# Antibody Fv substitutions against a UspA domain-containing protein

The target was a UspA domain-containing protein from Desulfobacterales.

Target sequence: MKILVGYNASSSAQRALSLACEMAKNKANAFVYVVTSMEGGSNETIEDIRKVEEKLQEGKDFLLKEHVACEAVQLARGLSPGEDLVKFAQENGVEHIFLGIQKKSRTQKLLLGSTAQFIILKGPCPVTTTK

Starting Fv, numbered sequentially along each chain: VH: EVQLVESGGGLVQPGGSLRLSCAASGYTFYFQPLHWVRQAPGKGLEWVGYNTPAAGLTNYNEKFKGRFTISSDKSKNTAYLQMNSLRAEDTAVYYCSRIGGVNGLGYWGQGTLVTVSS VL: DIQMTQSPSSLSASVGDRVTITCRASQAIGLQLAWYQQKPGKAPKLLIYSALLLQTGVPSRFSGSGSGTDFTLTISSLQPEDFATYYCQEYHALPYTFGQGTKVEIK

All structures and binding effects here were computational predictions, with no experimental measurements behind them.

## 1. VH Phe31Arg and VL Leu31Phe

With VH Phe31Arg and VL Leu31Phe, predicted binding was far weaker than for the starting design, which remained the reference. VH Phe31, in CDR-H1, had rested against the target loop of His67, Val68 and Ala69, with a backbone hydrogen bond to target Cys70. VL Leu31, in CDR-L1, had touched target Gly40, Ile49 and Ala76. The mutant could not be placed reliably on the target, so its contacts were unknown. A charge on a largely nonpolar patch or a bulkier ring in CDR-L1 could have been responsible.

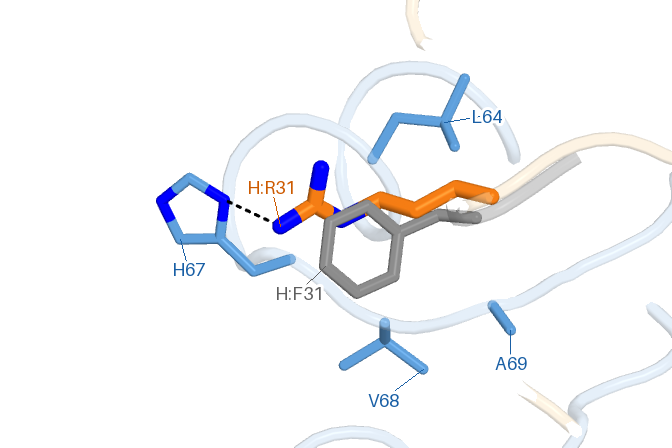
VH Phe31Arg by target Leu64, His67, Val68 and Ala69, with the old side chain in gray, the new one in orange and target residues in blue. The close-ups each come from a single predicted structure, whose polar contacts are dashed; some don't hold up in repeat predictions, and the text doesn't count them.

## 2. VL Gly30Ser and Leu52Phe

The pair VL Gly30Ser and Leu52Phe was predicted to destabilize the complex and was dropped. Gly30 had only grazed the target, whereas Ser30 formed a hydrogen bond to the backbone of target Ala76. Phe52, in CDR-L2, covered the same helical target residues as leucine, Ile46 and Ile49. The VL framework residue Tyr49 lost its hydrogen bond to target Glu53, which may have contributed.

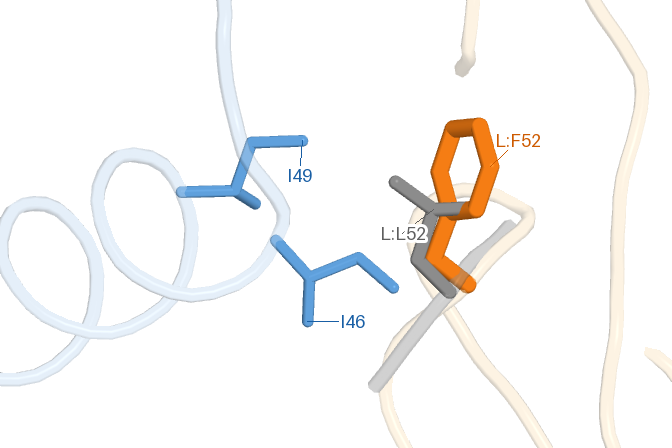
VL Leu52Phe beside target Ile46 and Ile49.

## 3. VH Val102Thr and VL Leu52Phe

Combining VH Val102Thr with VL Leu52Phe had a negative predicted effect, so the reference stood. Val102, in CDR-H3, had sat between a target helix (Glu53, Leu56, Gln57) and strand (Ala72). Threonine added hydrogen bonding to Glu53 but gave up Gln57. Phe52 again met the two target isoleucines, and the bond from VL Tyr49 to Glu53 again disappeared. A hydroxyl may have been costly to bury beside target Leu56, although Phe52 could also have explained the result.

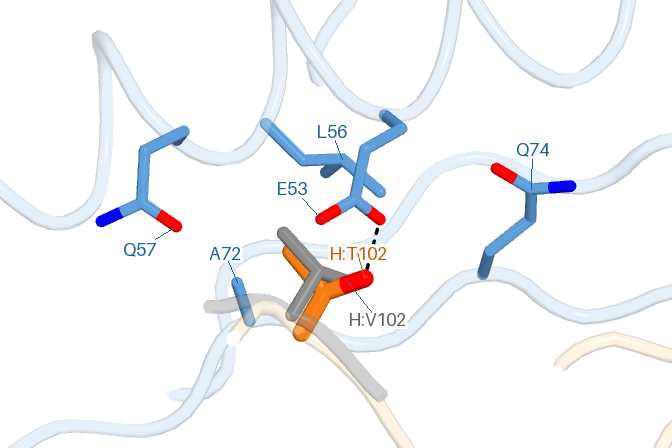
VH Val102Thr among target Glu53, Leu56, Gln57, Ala72 and Gln74.

## 4. VH Leu57Met and Asn103Gln

The mutant carrying VH Leu57Met and Asn103Gln was predicted to bind better and became the reference. In CDR-H2, Met57 kept leucine's contact with target Phe31 and also reached target Lys2, plausibly through its longer, flexible side chain. In CDR-H3, Gln103 lost asparagine's hydrogen bond to target Gln74 and only brushed the surface. VL Tyr49 lost its bond to target Glu53 here too, so that loss alone did not decide an outcome. The contacts explained the gain only partly.

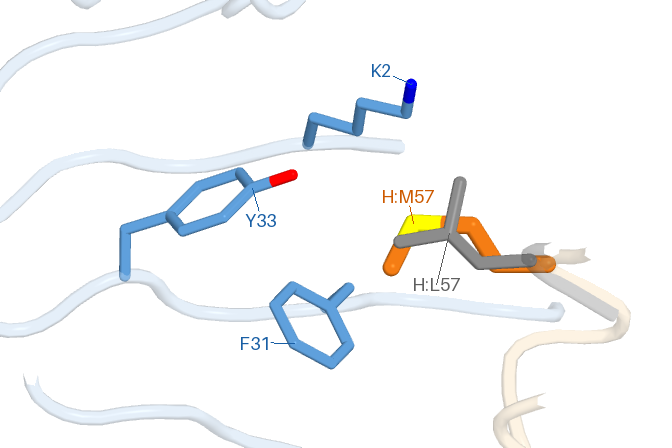
VH Leu57Met near target Lys2, Phe31 and Tyr33.

## 5. VL Ser50Thr, Leu53Met and His92Tyr

VL Ser50Thr, Leu53Met and His92Tyr together were predicted to stabilize the complex, and all three were carried forward. In CDR-L2, position 50 traded a hydrogen bond to target Glu53 for contact between threonine and target Ile49. Met53 kept target Ile49 and Arg50 while shifting from Glu53 to Ile46. In CDR-L3, Tyr92 lay against target Arg77 as histidine had, and added a hydrogen bond to target Lys87.

Elsewhere, VH Pro33 gained target Glu71, VL Leu31 gained target Gly40 and Glu44 but left Ile49, and VL Leu52 left target Ile46. Tyrosine's longer reach and the new nonpolar contacts were both plausible benefits, but their shares could not be separated.

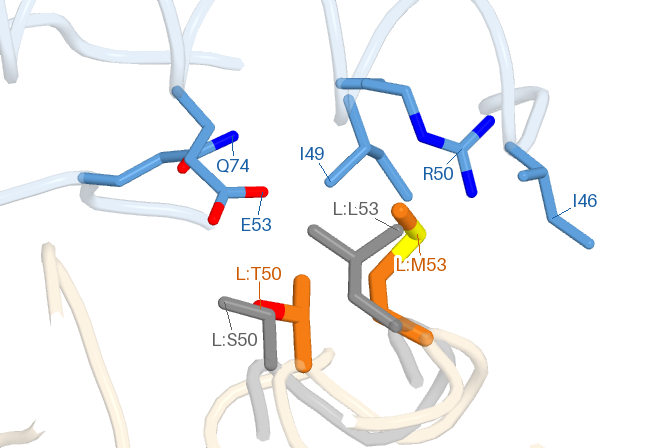
VL Leu53Met and Ser50Thr with target Ile46, Ile49, Arg50, Glu53 and Gln74.

## 6. VH Phe31Gly and VL Tyr49Trp

For VH Phe31Gly with VL Tyr49Trp, the predicted effect was strongly negative, and neither was kept. Glycine preserved the backbone bond to target Cys70 but left target His67, Val68 and Ala69 without the ring. Tyr49 was hydrogen-bonded to target Glu53 again in this reference; tryptophan touched Glu53 and target Ile49 without that bond. VL Gln32 also lost target Leu75, and VL Tyr92 lost its bond to target Lys87. Backbone pairing at VH 31 was apparently not enough to offset these losses.

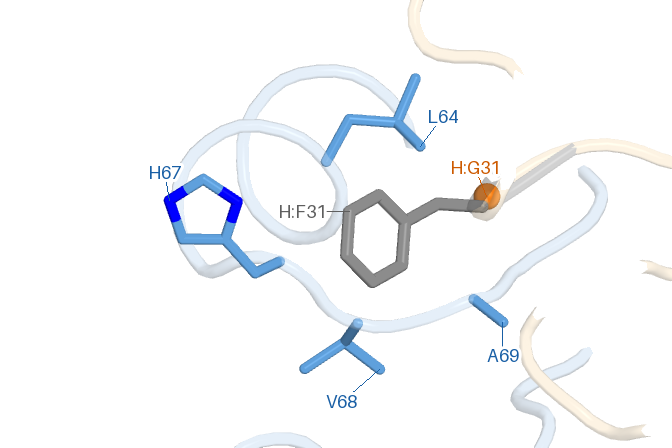
VH Phe31Gly facing target Leu64, His67, Val68 and Ala69.

## 7. VL Gly30Asp, Tyr49Trp and Thr50Ile

The triple mutant VL Gly30Asp, Tyr49Trp and Thr50Ile was expected to be a much weaker binder, leaving the reference unchanged. Previously, Gly30 had skimmed target Gly40 and the Ala76–Gly78 loop, Tyr49 had bonded to target Glu53, and Thr50 had touched target Ile49. No dependable binding geometry emerged for the mutant. Crowding by two enlarged neighbors at the target helix, or a charge replacing glycine, remained untested explanations.

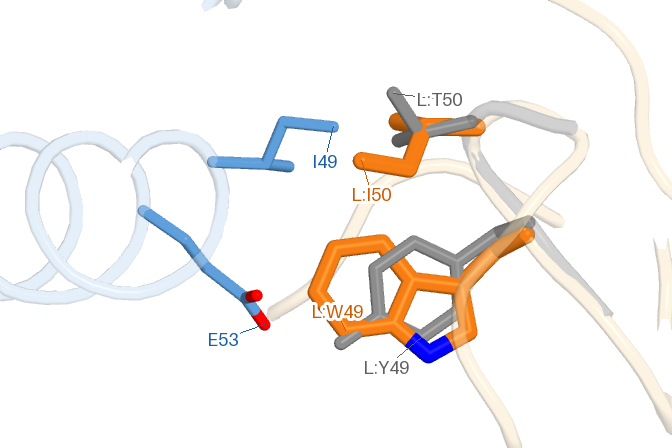
VL Thr50Ile and Tyr49Trp near target Ile49 and Glu53, with the mutant superimposed on the reference pose.

## 8. VH Thr52Val and Gly56Asp

Predicted binding was stronger with VH Thr52Val and Gly56Asp, and this mutant became the reference. Both positions lay in CDR-H2. Val52 contacted target Phe31 as threonine had, but with a methyl in place of the hydroxyl, which may have suited the aromatic ring better. Asp56, like glycine, made only glancing contact with target Asn29, and VH Pro33 lost contact with target Phe31. No new contact accounted for the gain.

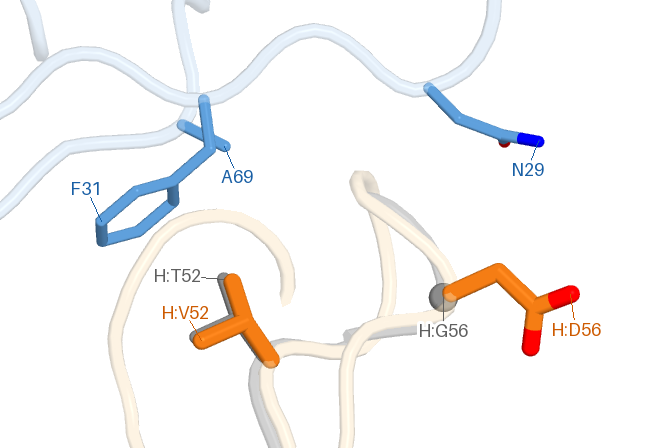
VH Thr52Val and Gly56Asp near target Asn29, Phe31 and Ala69.

## 9. VH Phe31Gly and VL Ile29Pro

VH Phe31Gly paired with VL Ile29Pro was predicted to bind far worse and was set aside. Glycine again kept only the backbone bond to target Cys70. In CDR-L1, Ile29 had lightly touched target Ala76 and Arg77, and proline grazed Ala76 alone. VL Gln32 lost its packing against both, suggesting that proline had reshaped the loop, and VH Pro33 lost target Glu71. This second large predicted drop with Phe31Gly pointed to a role for the ring, though the substitution was never tested alone.

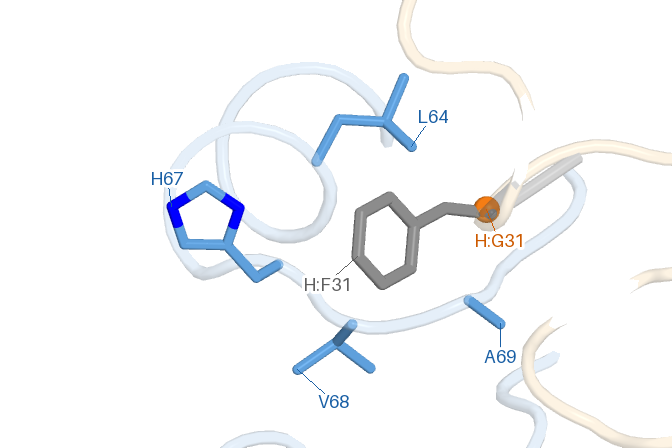
VH Phe31Gly opposite target Leu64, His67, Val68 and Ala69.

## 10. VL Leu31Arg and Leu52Phe

VL Leu31Arg with Leu52Phe left predicted binding essentially unchanged, and the reference was retained. Arg31 kept leucine's contact with target Gly40 and its backbone bond to target Ala76, and turned a packing contact with target Glu44 into a salt bridge. Phe52 settled against target Ile46 and Ile49, which Leu52 now scarcely reached. VH Gln32 and Val102 gained packing on target Lys60 and Val73, respectively. However, VH Gln103 lost the bond it had by now formed to the target Gln74 backbone, and VL Thr50 left target Ile49. Gains and losses may have canceled.

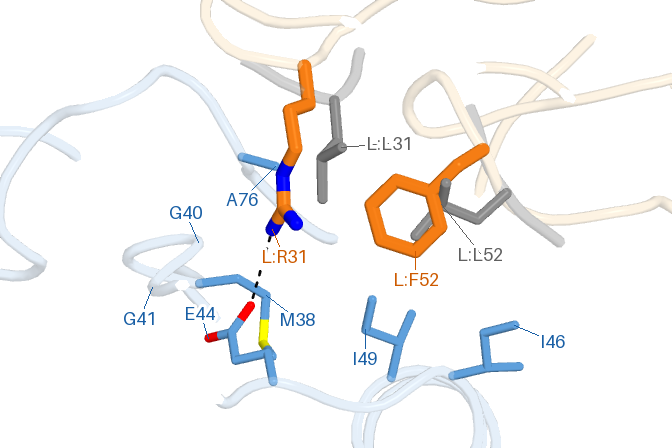
VL Leu31Arg and Leu52Phe with target Met38, Gly40, Gly41, Glu44, Ile46, Ile49 and Ala76.

## 11. VL Leu31Gly and Thr50Glu

Introducing VL Leu31Gly and Thr50Glu was predicted to destabilize the complex severely, so both were discarded. Gly31 lost target Gly40, Glu44 and the backbone bond to Ala76, which it now barely reached. Glu50 still touched target Ile49, but brought a negative charge to a nonpolar residue one helical turn from target Glu53. VH Pro33 lost target Glu71, and VH Gln103 lost its bond to target Gln74. VH Arg98 was no longer close to the like-charged target Lys60, but any relief appeared to be outweighed.

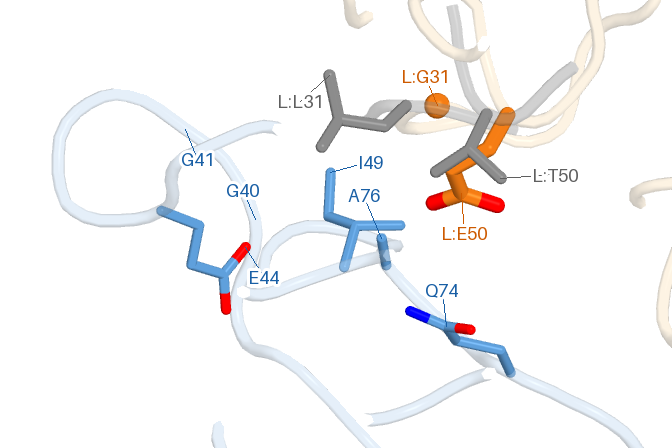
VL Leu31Gly and Thr50Glu with target Gly40, Gly41, Glu44, Ile49, Gln74 and Ala76.

## 12. VH Met57Leu, VH Gln103Asn and VL Met53Leu

The reversions VH Met57Leu, VH Gln103Asn and VL Met53Leu had a roughly neutral predicted effect and were not adopted. Leu57 now matched methionine's contacts with target Lys2 and Phe31, and Leu53 matched those with target Ile46, Ile49 and Arg50. Asn103 bonded to target Gln74 in place of glutamine's bond to its backbone, while VL Leu31 lost target Glu44. In this background, the methionines and glutamine seemed dispensable as a group, which cautioned against crediting the earlier gains to methionine's reach.

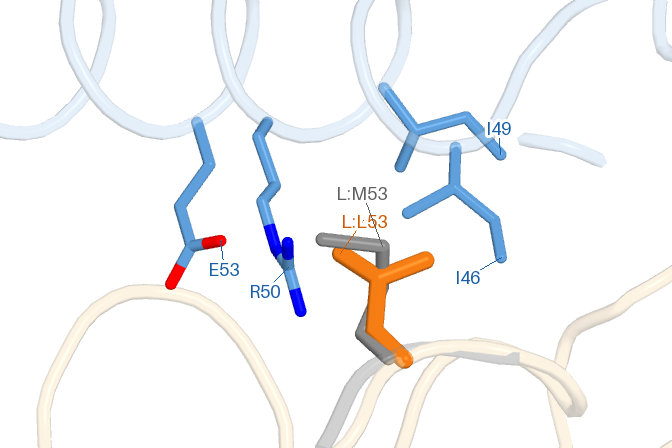
VL Met53Leu against target Ile46, Ile49, Arg50 and Glu53.

## 13. VH Phe31Tyr, VH Ala55Arg and VL Gly30Lys

A mutant with VH Phe31Tyr, VH Ala55Arg and VL Gly30Lys was expected to be a far weaker binder and was not kept. In the reference, VH Phe31 had covered the target His67–Ala69 loop, VH Ala55 in CDR-H2 had touched target Phe31, and VL Gly30 had lain near target Arg77. The mutant's placement was too uncertain to assign contacts. Two long, positive side chains at small positions might have caused crowding or repulsion, so the tyrosine hydroxyl could not be singled out.

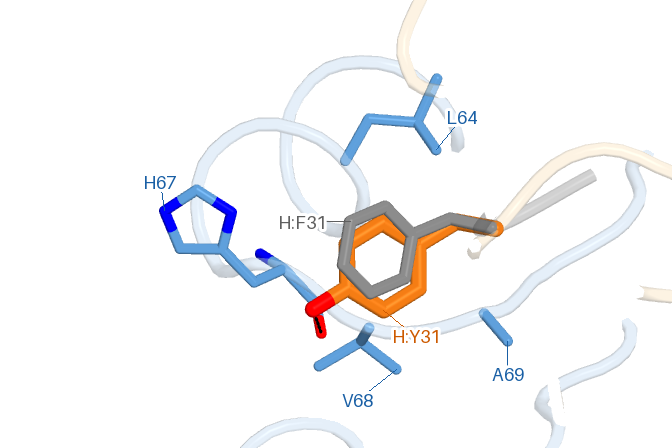
VH Phe31Tyr by target Leu64, His67, Val68 and Ala69.

## 14. VH Thr28Leu and Val102Leu

With VH Thr28Leu and Val102Leu, predicted binding was about the same, and the reference stayed. In CDR-H1, Leu28 made fuller contact with target Leu64 than threonine had. Leu102 met the same target residues as valine: Glu53, Leu56, Gln57 and Ala72. Neighboring VH Gln103 lost its bond to the target Gln74 backbone. The site seemed to accept a larger aliphatic side chain, with no net benefit from the pair.

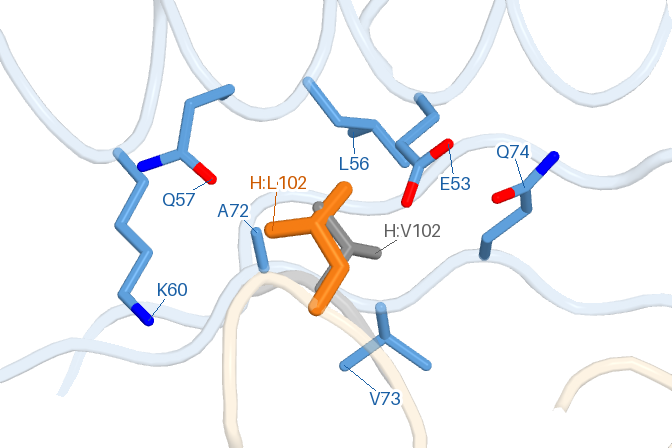
VH Val102Leu among target Glu53, Leu56, Gln57, Lys60, Ala72, Val73 and Gln74.

## 15. VH Pro33Ser and VL Gly30Pro

The predicted effect of VH Pro33Ser with VL Gly30Pro was negative, and the reference held. Pro33, in CDR-H1, had leaned on target Glu71, whereas serine made no lasting target contact. Pro30 pressed against target Arg77, which glycine had only skimmed. That gain may have been outweighed by the lost contact or by altered backbone rigidity in either loop.

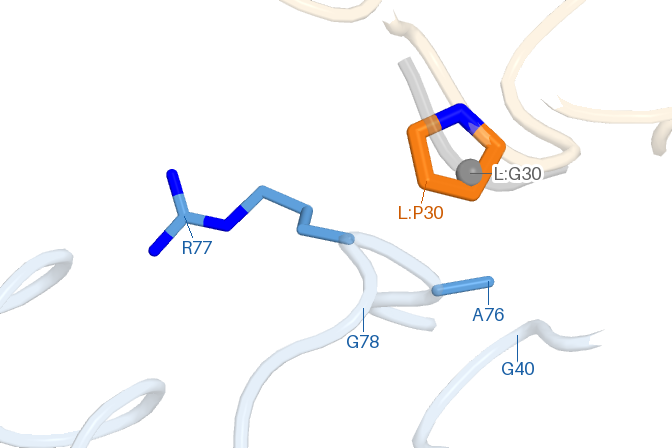
VL Gly30Pro near target Gly40, Ala76, Arg77 and Gly78.

## The best design and what the target favored

Mutant 8 was the best overall, with a confidently modeled interface and much stronger predicted binding than the start. It carried VH Thr52Val, Gly56Asp, Leu57Met and Asn103Gln, and VL Ser50Thr, Leu53Met and His92Tyr.

Final sequence: VH: EVQLVESGGGLVQPGGSLRLSCAASGYTFYFQPLHWVRQAPGKGLEWVGYNVPAADMTNYNEKFKGRFTISSDKSKNTAYLQMNSLRAEDTAVYYCSRIGGVQGLGYWGQGTLVTVSS VL: DIQMTQSPSSLSASVGDRVTITCRASQAIGLQLAWYQQKPGKAPKLLIYTALMLQTGVPSRFSGSGSGTDFTLTISSLQPEDFATYYCQEYYALPYTFGQGTKVEIK

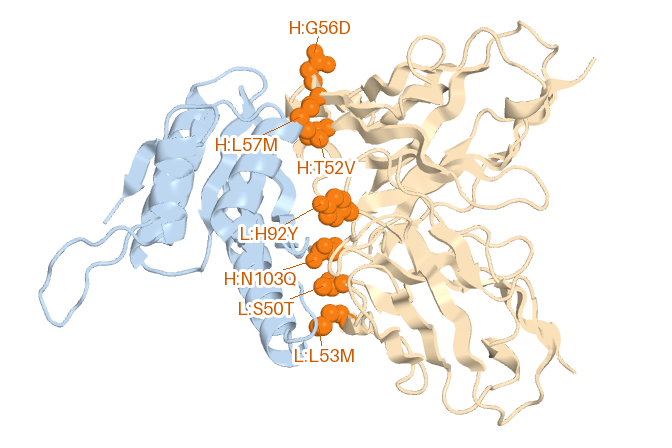
The final complex, with the target in pale blue, the Fv in pale orange and side chains differing from the start as orange spheres.

On VH, the predictions favored Phe31 over the target His67–Ala69 loop, Pro33 against target Glu71, and nonpolar residues at 52, 55 and 57 around target Phe31. Position 102 suited valine or leucine between the target helix and strand. Hydrogen bonds from VH Gln32 and the Gly101 backbone to target Lys60, and from an amide at VH 103 to target Gln74, completed this side.

On VL, they favored Thr50 and either methionine or leucine at 53 against the helix bearing target Ile46 and Ile49. Tyr49 supplied a hydroxyl for target Glu53, and Tyr92 a ring for target Arg77 and a hydrogen bond to Lys87. Leucine or arginine at VL 31 reached target Gly40 and Glu44, while VL Gln32 held the target Leu75–Arg77 segment.

Since substitutions always came in groups, the cautions were provisional. The predictions disfavored mutants that replaced VH Phe31 or VL Gly30, put tryptophan at VL 49, stripped the side chain from VL 31, or brought charge to VH 55 or VL 50. They generally favored preserving close nonpolar contacts, and an added hydrogen bond or salt bridge did not guarantee stronger predicted binding.